# Nanobody design against a bacterial PIN domain-containing protein

The target is a bacterial PIN domain-containing protein.

Target sequence: MRLVTEVVIDASALLAFLKGEERALNELEEILPKALISSVNFCEVATILGGLGMPKEIIEEVVEETVGKIVSFDDSQALIAADLRHLTKPYGLSLGDRACLALGLTYKLPVYTADKIWKKIDIDIPIELIR

Starting nanobody, numbered sequentially along the chain: QVQLVESGGGLVRPGGSLRLSCAASGSDLHFVLRGWYRQAPGKQRELVARISGSGRTRYADSVKGRFTISRDNAKNAVYLQMNSLKPEDTAVYYCNAIAIRSVVEQYWGQGTQVTVSS

All structures and binding effects here are computational predictions, with no experimental measurements behind them.

## The loops facing target L18 and E65

Introducing T57A and I100V into the binder sharply decreases its predicted affinity. In CDR2, T57 only grazes target E65, and alanine makes no lasting contact. In CDR3, the shorter valine trades target L18 and M54 for K19 and L49. Binder H30 also loses its hydrogen bond to the target F17 backbone, while binder V32 leaves L18 and S54 leaves F17. These scattered losses suggest a shifted fit, which cannot be assigned to either change alone.

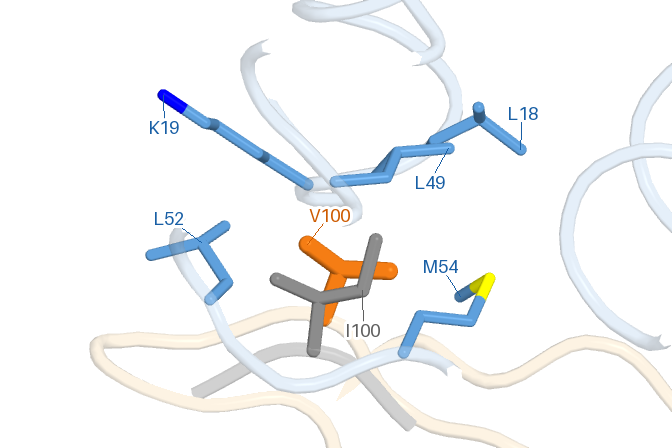
I100V near target L18, K19, L49 and M54, with the old side chain in gray, the new one in orange and target residues in blue. Each close-up shows one of several predicted models, with close polar atoms joined by dashes; the discussion ignores those that don't recur across predictions.

For the S52R and R58K variant, we'd expect binding to be much weaker than that of the parent sequence, still the starting design. Both CDR2 residues hold target E65: S52 hydrogen-bonds to its backbone, and R58 forms a salt bridge with its side chain. The variant cannot be placed reliably. Arginine may be too bulky for serine's close approach, and lysine has less reach than arginine.

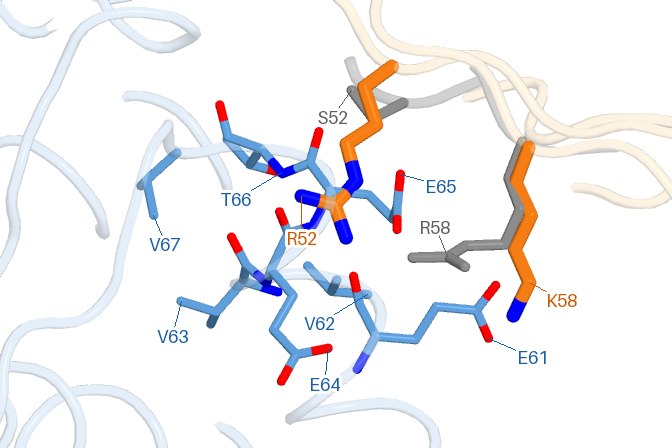
S52R and R58K, overlaid on the parent's pose, near target E61, E64 and E65.

When H30N, R50K and R56N are introduced, the modelled complex is far weaker. In the parent, CDR1's H30 lies against target F17, G20 and L25, R50 pairs with target E61, and R56 touches target P33 and E65 while hydrogen-bonding to the V67 backbone. With no dependable binding geometry for the variant, it is unclear which change matters.

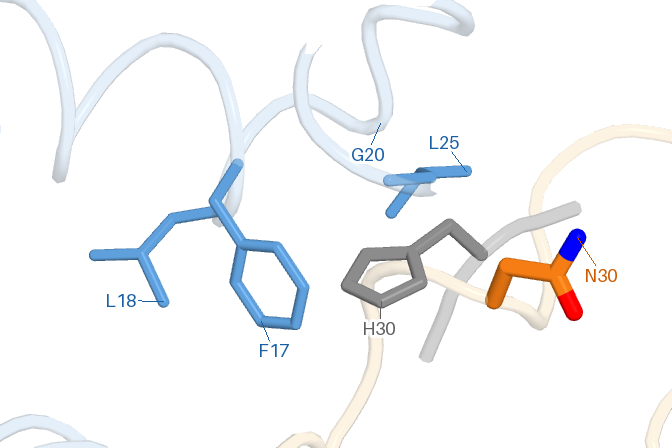
H30N, overlaid on the parent's pose, near target F17, G20 and L25.

With L33V, G53I and R56K included, the binder is predicted to underperform the parent sequence by a wide margin. Shortening L33 in CDR1 gives up target E61 for a faint touch on V62. K56 keeps the V67 backbone bond and E65 contact but leaves P33. The binder's new I53 rests on target F17, while binder S54 loses that ring and framework R71 loses its salt bridge to target E29. Replacing glycine with a branched residue may displace its neighbours.

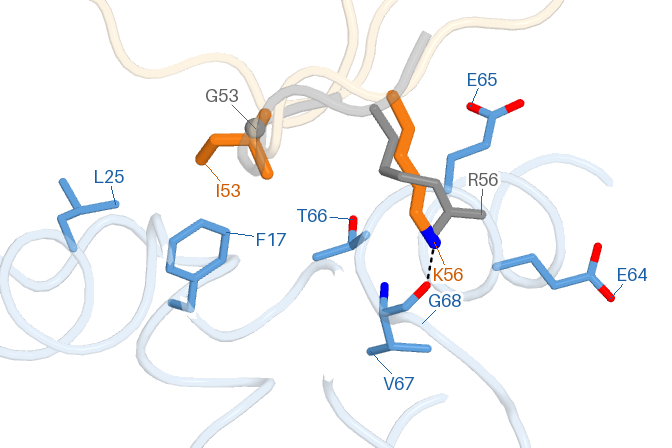
R56K and G53I near target F17, L25, E65 and V67.

## CDR2 and the patch around target F17

Introducing S54G and S102R greatly lowers predicted affinity. Binder S54 sits against target F17, P33 and T66 and hydrogen-bonds to the T66 backbone, whereas glycine merely brushes P33. Position 102 in CDR3 skims target L52 as either serine or arginine. The vacated space at 54 is the more visible explanation, though S102R may contribute.

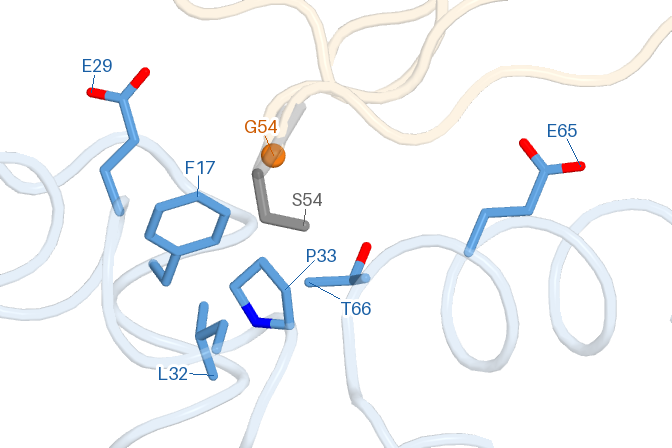
S54G near target F17, P33 and T66.

For the S54V and R101T variant, we'd expect stronger binding than the parent's. Valine keeps the contacts with target F17, P33 and T66 and adds L32, although the hydrogen bond to T66 goes, as does binder H30's bond to F17. Binder V104 gains contact with target G53, and position 101 stays clear of the target. Filling this largely nonpolar patch plausibly outweighs the lost bonds, though S54V is not tested alone. This variant becomes the parent sequence.

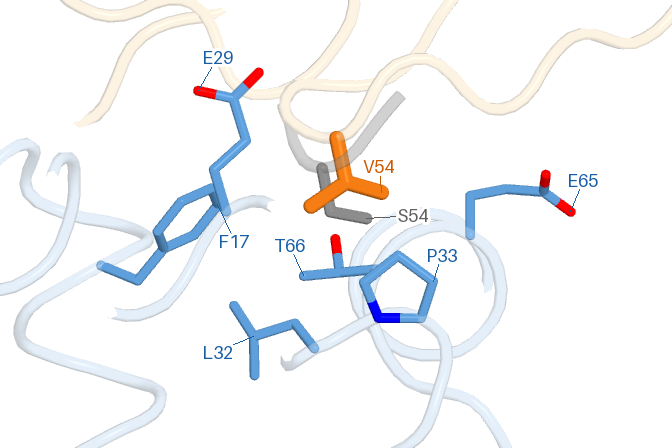
S54V near target F17, L32, P33 and T66.

When V54N and V104M are introduced, the predicted complex is much weaker. Asparagine restores the bond to the target T66 backbone and touches E29, but gives up L32 and P33, and binder H30 comes away from F17. In CDR3, M104 keeps the backbone-to-backbone bond with target L52, but its packing shifts from L52, G53 and M54 to M54 and P55. The result fits a preference for nonpolar bulk at 54, although methionine may share the blame.

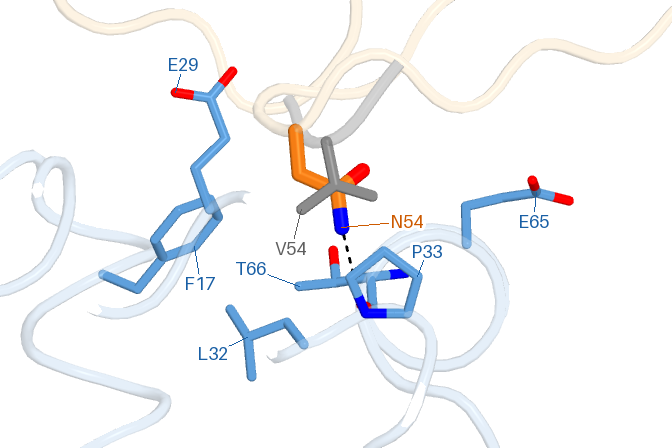
V54N near target F17, E29, L32, P33 and T66.

## CDR3 and the flanking contacts

With G53D, I98E and I100V included, the binder is expected to fall far behind the parent sequence, and no trustworthy arrangement of the complex emerges. In the parent, binder G53 lies near target F17 and E29, I98 grazes target I58, and I100 meets target L18 and M54. Aspartate near E29 could be repelled, and glutamate beside the nonpolar I58 could be costly to bury, but both explanations are inferences.

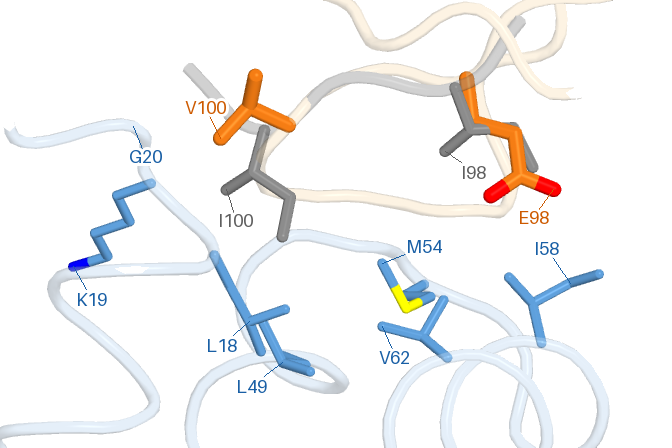
I100V and I98E, overlaid on the parent's pose, near target L18, M54 and I58.

Introducing R56K and V103I leaves predicted affinity essentially unchanged. Lysine keeps arginine's contact with target E65 and its hydrogen bond to the E64 backbone, but drops the bond to V67. Position 103 only brushes target L52 either way. The V67 bond therefore seems dispensable, and the earlier loss involving R56K more likely reflects L33V or G53I. The parent is retained.

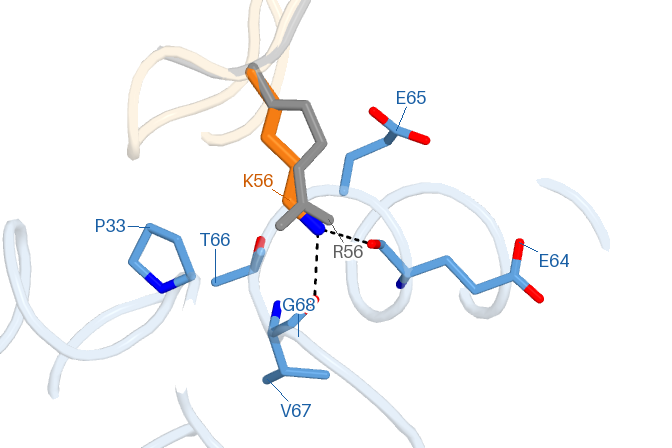
R56K near target E64, E65 and V67.

For the H30T and V103I variant, we'd expect weaker binding than the parent's. Threonine still touches target G20 and L25 but no longer reaches F17, and I103 again just skims target L52. Since V103I appears tolerated in the preceding variant, the likelier cause is the loss of histidine's ring against target F17.

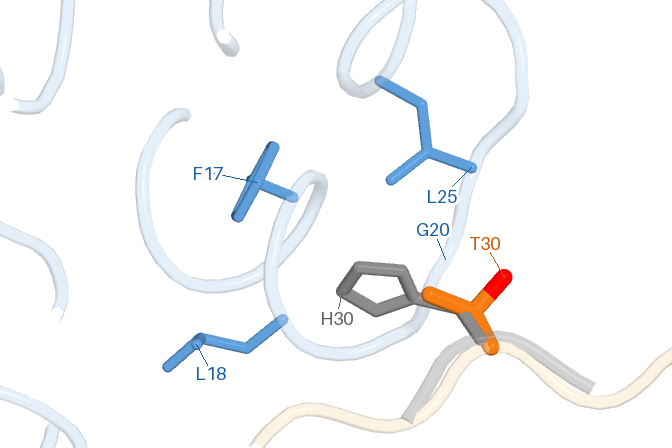
H30T near target F17, G20 and L25.

When V32F, I100Q and S102V are introduced, the modelled complex is far weaker and its geometry uncertain. In the parent, binder V32 nestles against target L18 and V62, I100 covers L18 and M54, and S102 is peripheral. Phenylalanine may crowd this hydrophobic surface, while glutamine brings a polar amide to it.

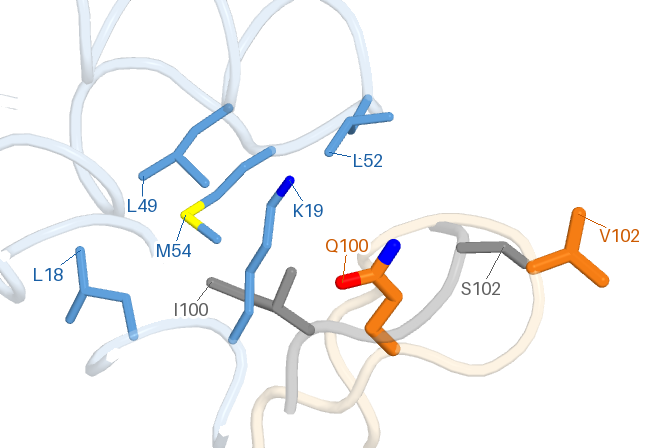
I100Q and S102V near target L18, L52 and M54.

With R50K and V104T included, the binder is predicted to track the parent sequence closely. Lysine preserves the salt bridge to target E61, suggesting that either positive residue serves. T104 keeps its backbone bond with target L52 and its contact with M54, and adds hydrogen bonds to the backbones of both, while losing packing against target L52 and G53. The exchange may roughly balance, and neither change is carried forward from this variant.

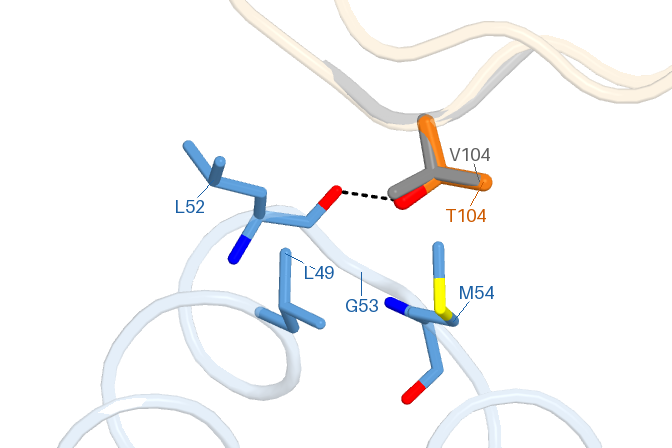
V104T near target L52, G53 and M54.

## The surface around target L18, M54 and E61

Introducing V32A, I100Y and S102H sharply reduces predicted affinity, and the binder's placement becomes unreliable. Alanine offers less surface than V32 to target L18 and V62, and tyrosine may be too large for I100's place between target L18 and M54. Both smaller and larger residues at 32 now accompany large losses, but always alongside changes at 100 and 102, so a need for valine is only suggested.

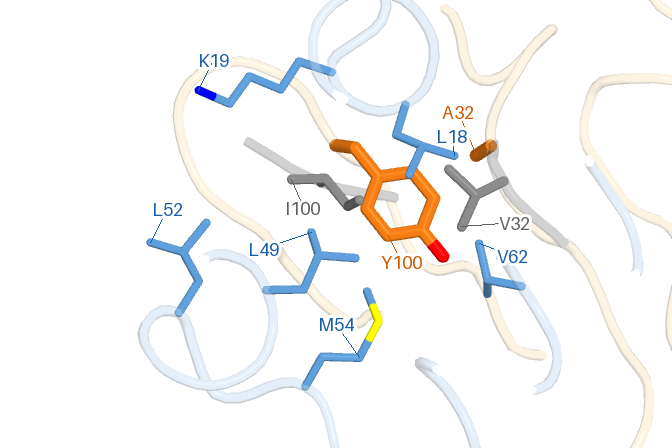
I100Y and V32A near target L18, M54 and V62.

For the L33H and R50L variant, we'd expect binding to be weaker than the parent's. Histidine stays against target E61 but loses leucine's contact with V62. Leucine at 50 cannot form the salt bridge and scarcely reaches E61. Given that lysine is tolerated there, the missing charge is a plausible cause, as is the reduced nonpolar contact at 33.

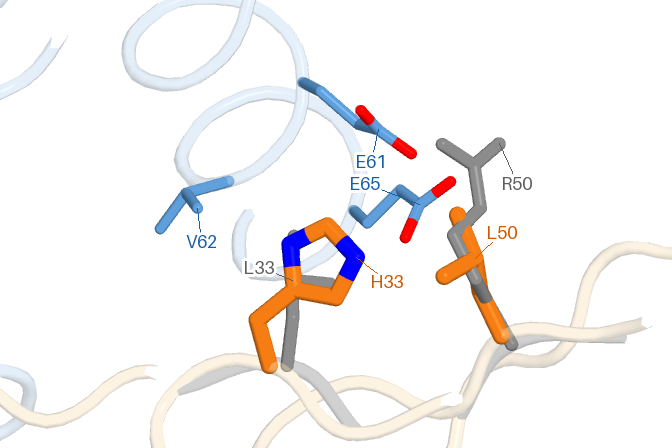
L33H and R50L near target E61, V62 and E65.

When R56G and I100V are introduced, the predicted complex is tighter. Glycine gives up the bonds to the target E64 and V67 backbones and only grazes E65. V100 again moves from target L18 and M54 to K19 and L49. This time the neighbours gain: binder H30 reaches target L18, V54 reaches E29, and R58 settles against E61. Glycine may let CDR2 seat better, though the changes are not separated. I100V is evidently acceptable here, so its earlier showing may reflect T57A or the different parent. This variant becomes the parent sequence.

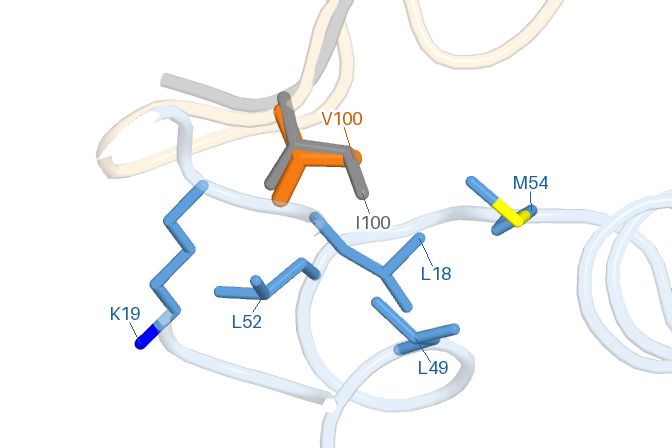
I100V near target L18, K19, L49 and M54.

With R34M, V104T and Q106E included, the binder is predicted to outbind the parent sequence. T104 again trades some packing for hydrogen bonds to the target L52 and M54 backbones. Binder I98 now rests on target I58, and V100 gains L52 and M54. Positions 34 and 106 make no lasting target contact before or after. Because V104T brought no gain alongside R50K, the other changes may help indirectly, perhaps by shaping CDR3, but the contacts do not settle this. All three are kept.

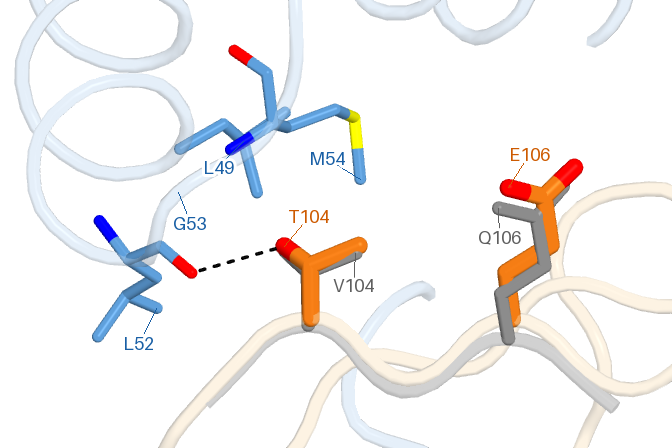
V104T and Q106E, with target L49, L52, G53 and M54.

## What this target wants

The best design carries R34M, S54V, R56G, I100V, R101T, V104T and Q106E. It is predicted to bind far better than the starting nanobody, with a confidently modelled interface.

Final sequence: QVQLVESGGGLVRPGGSLRLSCAASGSDLHFVLMGWYRQAPGKQRELVARISGVGGTRYADSVKGRFTISRDNAKNAVYLQMNSLKPEDTAVYYCNAIAVTSVTEEYWGQGTQVTVSS

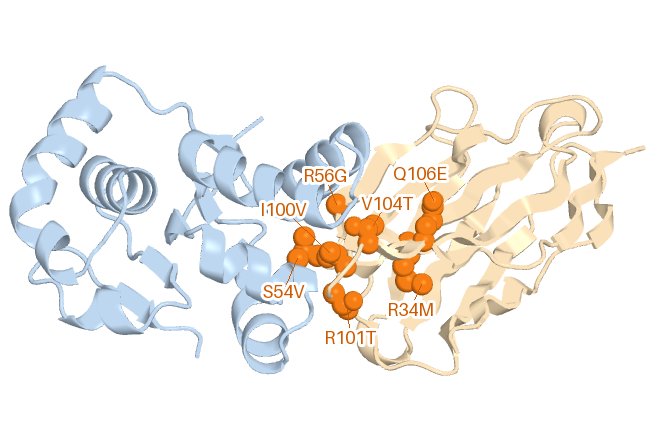
The whole final complex, with the target in pale blue, the binder in pale orange and side chains that differ from the start as orange spheres.

The predictions favor compact nonpolar side chains on the target's hydrophobic patches: binder V54 against F17, L32 and P33, V32 against L18 and V62, L33 beside V62, I98 against I58, and V100 among L18, L49, L52 and M54. They also favor keeping the ring of binder H30 against target F17.

Along the target's acidic helix, the favored arrangement has arginine or lysine at binder 50 for E61, R58 for E61, E64 and E65, and the small S52 at the E65 backbone. Glycine suffices at 56. At the edges, framework N73 hydrogen-bonds to target E29, and binder T104 bonds to the target L52 and M54 backbones.

The predictions disfavor glycine or asparagine at binder 54, bulk or negative charge at 53, glutamate at 98, large polar or aromatic residues at 100, resizing 32, enlarging 52 and removing the charge at 50. Every replacement of S102 also accompanies a large predicted loss, despite its slight contact. Each of these comes from combined changes, so they are cautions about a position rather than isolated effects.